# Comparing nanobody variants against a carrier domain

The target is a carrier domain-containing protein from Pseudomonadota.

Target sequence, possibly a single domain: MDIPKELSSLLNEVLSLGGRASGFVAETPLLGSIPELDSMAVVTLITAMEERFGIVVDDDDIDGETFATFGSLAAFVQDKLGA

Starting nanobody, numbered sequentially along the chain: EVQLVESGGGVVQPGGSLRLSCAASGSLSSNSPLYWYRQAAGIERELIATIFSDGNTIYVDSVKGRFTISRDNSENTMYLQMNSLRAEDTGLYYCAAYVWRGIGFDEYWGQGTLVTVSS

Modelled complex:
Amino acid sequence: MDIPKELSSLLNEVLSLGGRASGFVAETPLLGSIPELDSMAVVTLITAMEERFGIVVDDDDIDGETFATFGSLAAFVQDKLGA
Amino acid sequence: EVQLVESGGGVVQPGGSLRLSCAASGSLSSNSPLYWYRQAAGIERELIATIFSDGNTIYVDSVKGRFTISRDNSENTMYLQMNSLRAEDTGLYYCAAYVWRGIGFDEYWGQGTLVTVSS
């Protein structure tokens, strides 16, 4: 599974970005930079990530950096898959 | 509870420089990124610079090469060095942080510091 590619696809779908996430790189800021990614959208995105990647996200897994960049979110998913 | 207080705004001529400060207090995680936004009159706030816990920085194109964000974790303070200021940089400058509460993110904002670039 190509985590960055699947994550870009998921972001485009959940946030209705019209393909913009296909150009995201590790440094691309997310939370606070993309207006579509608000508090409600984060909760929806977590659910979509659980379904797409087959992972379980506990409340204690999330901190201020998790959704900070595309890279930090991709690393979070990779860590959950390795557990 | 997180509190953010901006300072350093003022009136400056085009081409001038200002250094803004954002003092953070309360229970802010050292892993939390910090953000600078600006808001011109009649426009929505725009994110202009971000500094991450590892020291990496990101800027929007309109300020890249002119603005530098930095962070002093020992004083819990973030800075924005603004050089080569232009009239379009005029606006209210805010620092912000986002804190996960287990059911969503809480947004914390300062009250803003005014920067006016005028000849």

Every structure and outcome here is a computed prediction, not a laboratory measurement.

## I58E + Y98H + F105H

In the starting binder, Ile58 of the CDR2 loop touches target Glu27. In CDR3, Tyr98 meets target Leu31 and Gly32, while Phe105 contacts Leu31, Val42 and Phe67 and hydrogen-bonds through its backbone to Ser39. Is this candidate expected to improve on the start?

Prediction: No, it is a large step backward.

No reliable pose emerges. Losing hydrophobic contact at 105 or placing an acid near target Glu27 could be responsible, but their effects cannot be separated.

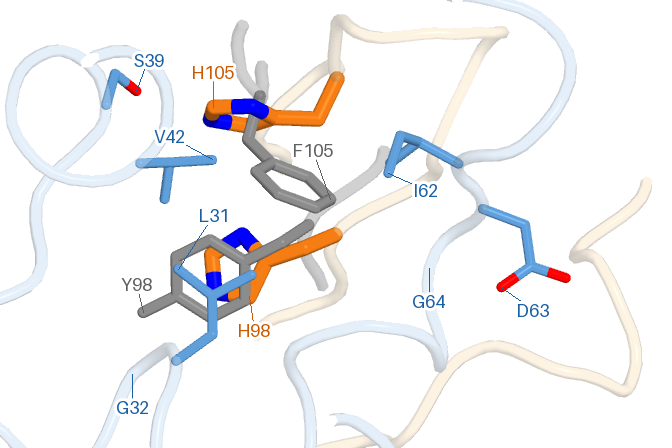
F105H and Y98H overlaid on the earlier pose near target Leu31, Gly32 and Val42, with old side chains gray, new ones orange and target residues blue. The close-ups each come from a single predicted structure, whose polar contacts are dashed; the text follows the consensus of the predictions, so the two can differ.

## N31S + I58V

Binder Asn31, in CDR1, grazes target Glu65, and Ile58 rests against Glu27. What is the net effect of shortening both?

Prediction: Essentially no change in binding.

Ser31 still grazes Glu65, and Val58 brushes target Glu27 and Thr69, suggesting that neither original contact contributes much.

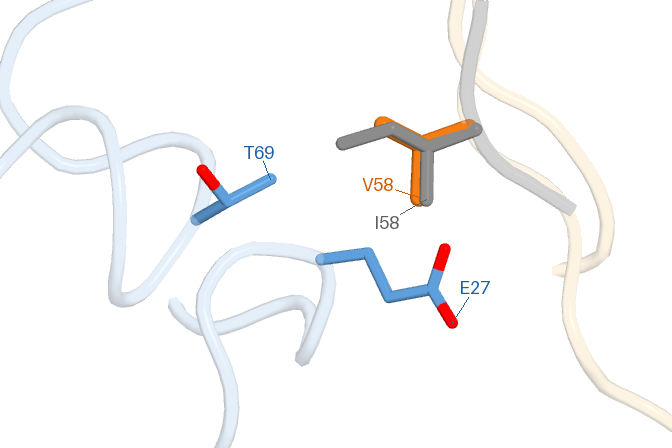
I58V near target Glu27 and Thr69, with the old binder overlaid on the new pose.

## F52Y

Binder Phe52, in CDR2, lies against target Ala68 and Thr69. How does adding a hydroxyl affect modelled binding?

Prediction: Hardly at all.

Tyr52 keeps Ala68 but loses Thr69, and binder Ile58 leaves Glu27. The hydroxyl appears to offer no advantage here.

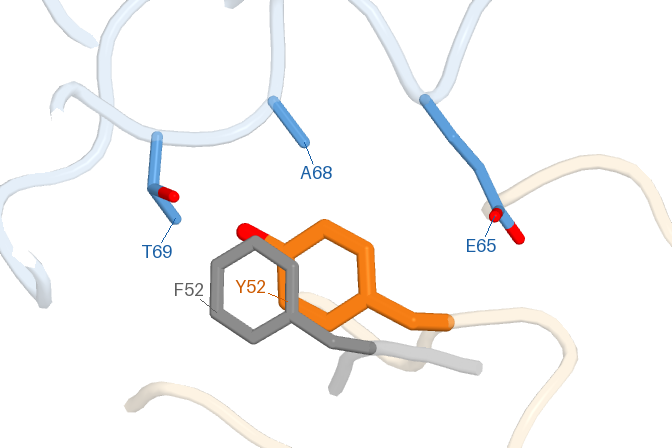
F52Y beside target Glu65, Ala68 and Thr69.

## I58H

This replacement puts a polar ring where binder Ile58 meets target Glu27. Does it improve on the current lead, still the starting design?

Prediction: No, the two are roughly equal.

His58 contacts target Pro29 instead, apparently trading one loop contact for a comparable one.

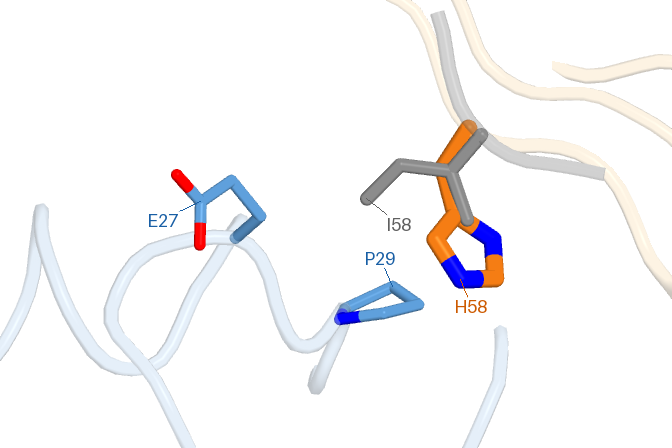
I58H near target Glu27 and Pro29.

## W100M + F105Q

In the binder's CDR3, Trp100 covers target Val42, Ile46 and Ile62, while Phe105 covers Leu31, Val42 and Phe67. What is the net effect of replacing both rings?

Prediction: A large loss in binding.

The candidate cannot be placed with confidence. This hydrophobic patch probably suits broad aromatic groups better than flexible methionine and polar glutamine, though neither replacement is tested alone.

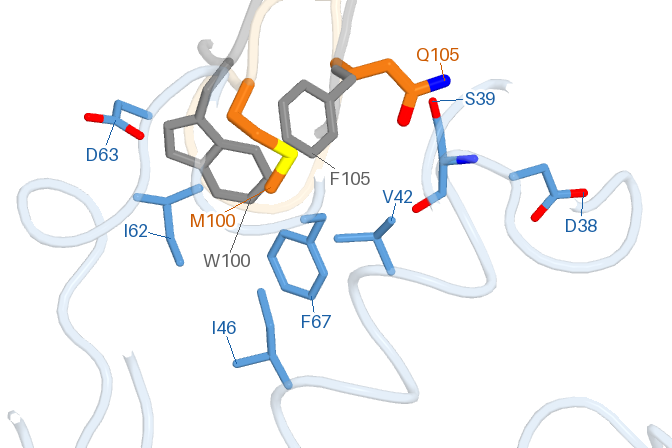
W100M and F105Q overlaid on the earlier pose near target Val42, Ile46, Ile62 and Phe67.

## P33F + N56R

Binder Pro33, in CDR1, sits against target Gly64 and Glu65, while Asn56 in CDR2 has no consistent partner. How do bulkier side chains affect binding?

Prediction: Negatively.

The pose is uncertain, so contacts offer no explanation. Crowding at either position is one possibility.

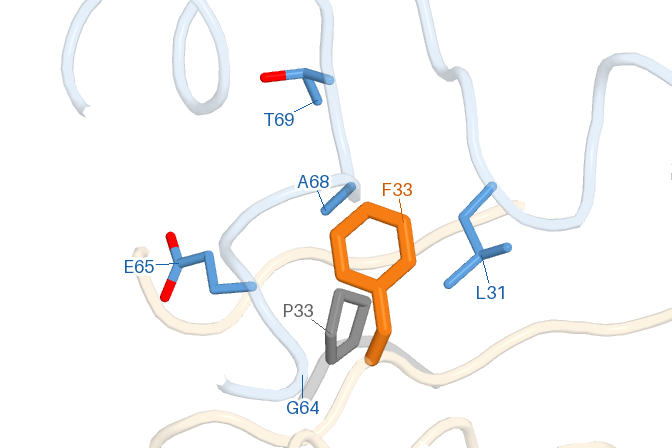
P33F overlaid on the earlier pose near target Gly64 and Glu65.

## N31D + P33V

Both replacements fall in CDR1, where Asn31 skims target Glu65 and Pro33 meets Gly64 and Glu65. Is this candidate an improvement?

Prediction: No, it is about level, and the start remains the current lead.

The binder shifts, leaving Val33 against Gly64 and Asp31 without a steady partner. Binder Tyr35, Phe52 and Trp100 gain contacts, perhaps offsetting losses that include Ser53's hydrogen bond to target Glu65.

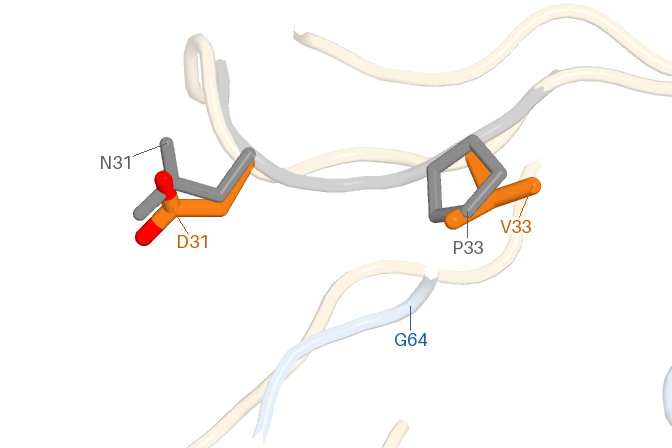
N31D and P33V with target Gly64, the old binder overlaid on the new pose.

## F52Y + Y98H

Binder Phe52 touches target Ala68 and Thr69, and Tyr98 touches Leu31 and Gly32. What is the net effect of pairing these replacements?

Prediction: A gain in binding, making this the current lead.

In a shifted pose, Tyr52 lies along target Gly64, Glu65 and Ala68, and His98 retains Leu31. Binder Asn56 takes over from Ser53 in hydrogen-bonding to Glu65, while Asn31 reaches target Asp63 and framework Leu47 reaches Gly32. Since F52Y alone is neutral, the smaller ring at 98 may let the binder settle differently, possibly with help from Tyr52.

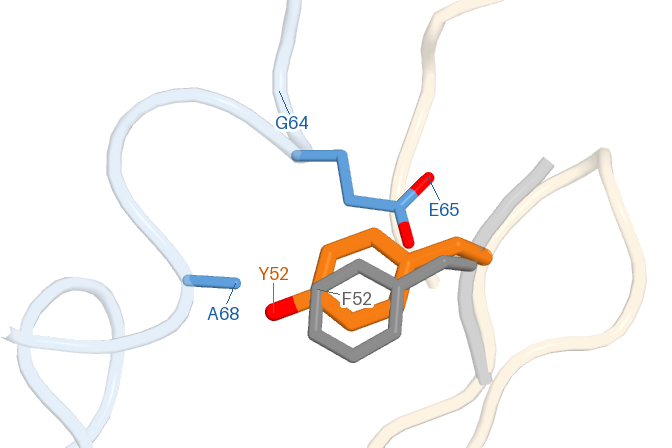
F52Y near target Gly64, Glu65 and Ala68, with the old binder overlaid on the new pose.

## Y35W + F105I

Binder Tyr35, in CDR1, lightly touches target Leu31 and Gly32. Phe105 now meets target Leu31, Asp38 and Ser39, keeping its backbone hydrogen bond. How do these replacements affect binding?

Prediction: Very negatively.

No dependable pose results. Branched isoleucine may be a poor substitute for a flat ring, or tryptophan may crowd position 35.

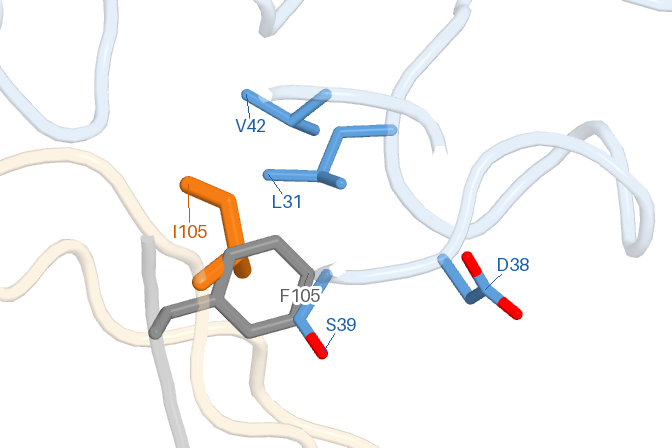
F105I near target Leu31, Asp38, Ser39 and Val42.

## Y35P + F105L

The same binder residues, both bordering target Leu31, become proline and leucine. Does this candidate beat the current lead?

Prediction: No, it falls far behind.

Again the placement is uncertain. Hydrophobicity alone may be insufficient at 105, although proline could also disturb the strand around 35.

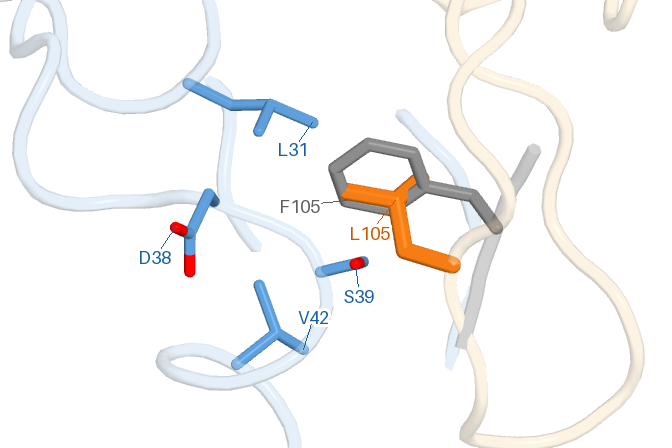
F105L near target Leu31, Asp38, Ser39 and Val42.

## Y52F + H98R

Binder Tyr52 spans target Gly64, Glu65 and Ala68, and His98 touches Leu31. What is the net effect of removing the hydroxyl and introducing arginine?

Prediction: A large loss in binding.

There is no trustworthy pose to inspect. A long, charged side chain beside hydrophobic Leu31 is a plausible cause, but Y52F may contribute.

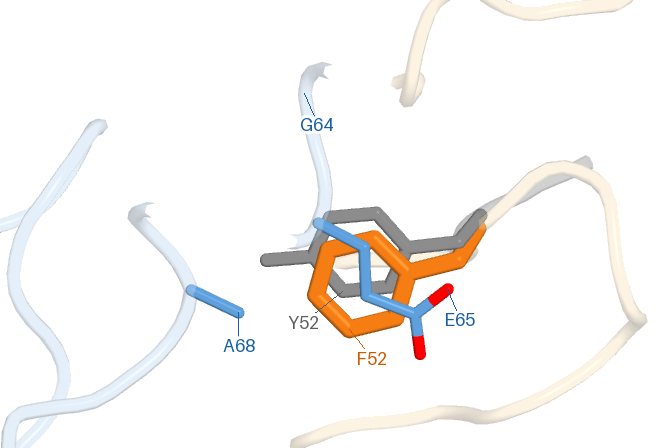
Y52F overlaid on the earlier pose near target Gly64, Glu65 and Ala68.

## D54G + I103L

Binder Asp54, in CDR2, sits near the similarly negative target Glu65. Ile103, in CDR3, contacts target Val43, Ile46, Asp59 and Ile62. How is binding affected?

Prediction: Very little, so neither replacement is kept.

Gly54 makes no lasting contact, and Leu103 loses Val43 but holds the rest. Reduced repulsion might balance poorer packing, or both effects may be small.

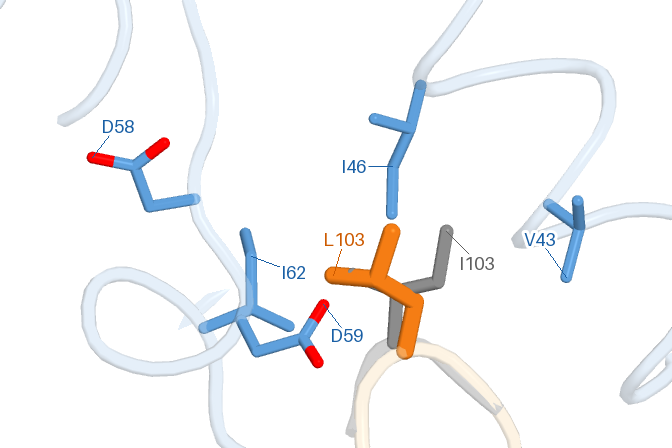
I103L among target Val43, Ile46, Asp59 and Ile62.

## G104T

Binder Gly104, in CDR3, only brushes target Ser39. Is threonine an improvement?

Prediction: Yes, and this candidate becomes the current lead.

Thr104 hydrogen-bonds to the backbone of Ser39, while Phe105's bond to that residue disappears and binder Ile58 gains target Pro29. Threonine adds a hydroxyl and restricts the backbone, which may steady the loop.

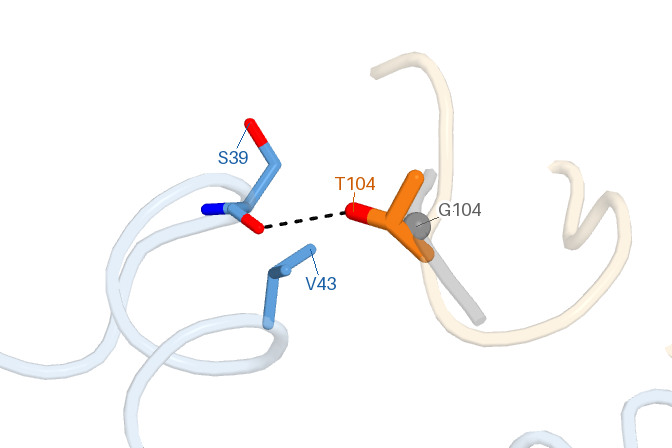
G104T beside target Ser39 and Val43.

## Y52F + I58M

In CDR2, Tyr52 covers target Gly64, Glu65 and Ala68, and Ile58 now touches Pro29 and Ala68. What is the net effect of this pair?

Prediction: A loss in binding.

Phe52 keeps the same partners, but Met58 holds only Pro29, and the hydrogen bond to target Ser39 passes from Thr104 back to Phe105. Losing the Ala68 contact at 58 may contribute to the drop.

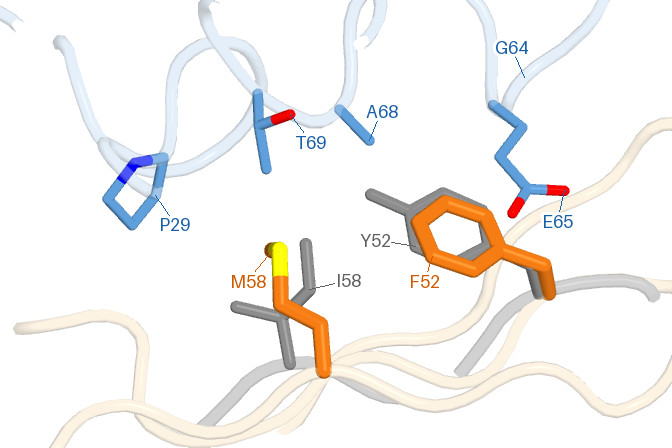
Y52F and I58M near target Pro29, Gly64, Glu65 and Ala68.

## Y52F + I58E + H98I

Binder Tyr52 lies along the target helix carrying Glu65, Ile58 meets Pro29 and Ala68, and His98 meets Leu31. Does replacing all three improve on the current lead?

Prediction: No, it is a long step backward.

No convincing pose is found. Glutamate may suit its nonpolar neighbors poorly, and both candidates carrying it fare badly, but each also alters CDR3.

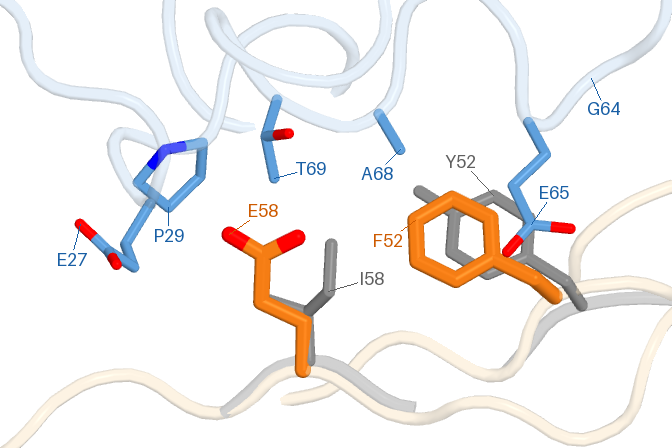
Y52F and I58E overlaid on the earlier pose near target Glu27, Pro29, Glu65 and Ala68.

## P33D + Y52F + I58M

Binder Pro33 rests on target Gly64, Tyr52 on Gly64, Glu65 and Ala68, and Ile58 on Pro29 and Ala68. How does this combination affect binding?

Prediction: Positively, and all three replacements are kept.

Asp33 only skims Gly64, Phe52 keeps its partners, and Met58 holds Ala68. Binder Trp100 loses target Phe67, and the Ser39 hydrogen bond again returns to Phe105. Because Y52F + I58M alone ranks worse, P33D makes the difference in this setting, though its sparse contacts do not explain why.

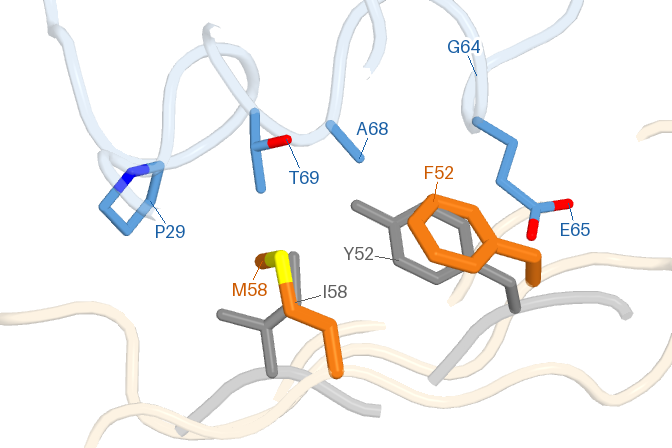
Y52F and I58M beside target Pro29, Glu65, Ala68 and Thr69.

## What this target wants from a binder

The best design overall carries P33D + I58M + Y98H + G104T, with position 52 back to phenylalanine. It ranks far above the start, and its interface is predicted with moderate confidence.

Final sequence: EVQLVESGGGVVQPGGSLRLSCAASGSLSSNSDLYWYRQAAGIERELIATIFSDGNTMYVDSVKGRFTISRDNSENTMYLQMNSLRAEDTGLYYCAAHVWRGITFDEYWGQGTLVTVSS

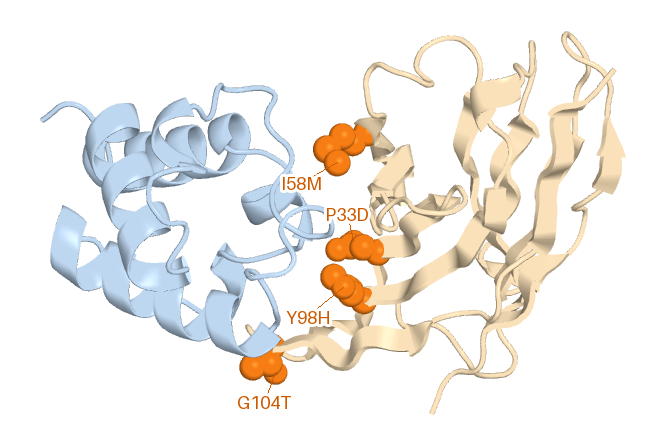
The final complex, with the target pale blue, the binder pale orange and side chains that differ from the start as orange spheres.

The predictions favor a hydrophobic CDR3, with aromatic Trp100 and Phe105 around target Leu31 and an aliphatic residue at 103 against Ile46 and Ile62. They also favor threonine at 104 near target Ser39 and, in the combinations tried, histidine at 98. Framework Tyr37 and Leu47, never varied, hold the target loop at Gly32 and Ser33.

Along the target helix bearing Gly64, Glu65 and Ala68, the preferred binder offers an aromatic ring at 52, a hydrogen bond from Asn56 and an uncharged residue at 58. Aspartate at 33 helps alongside Phe52 and Met58.

The predictions argue against removing the rings at 100 and 105, replacing Tyr35, or introducing Glu58, Arg98, Ile98 or Phe33 with Arg56. Each of these warnings comes from combined replacements, so none is pinned on a single residue.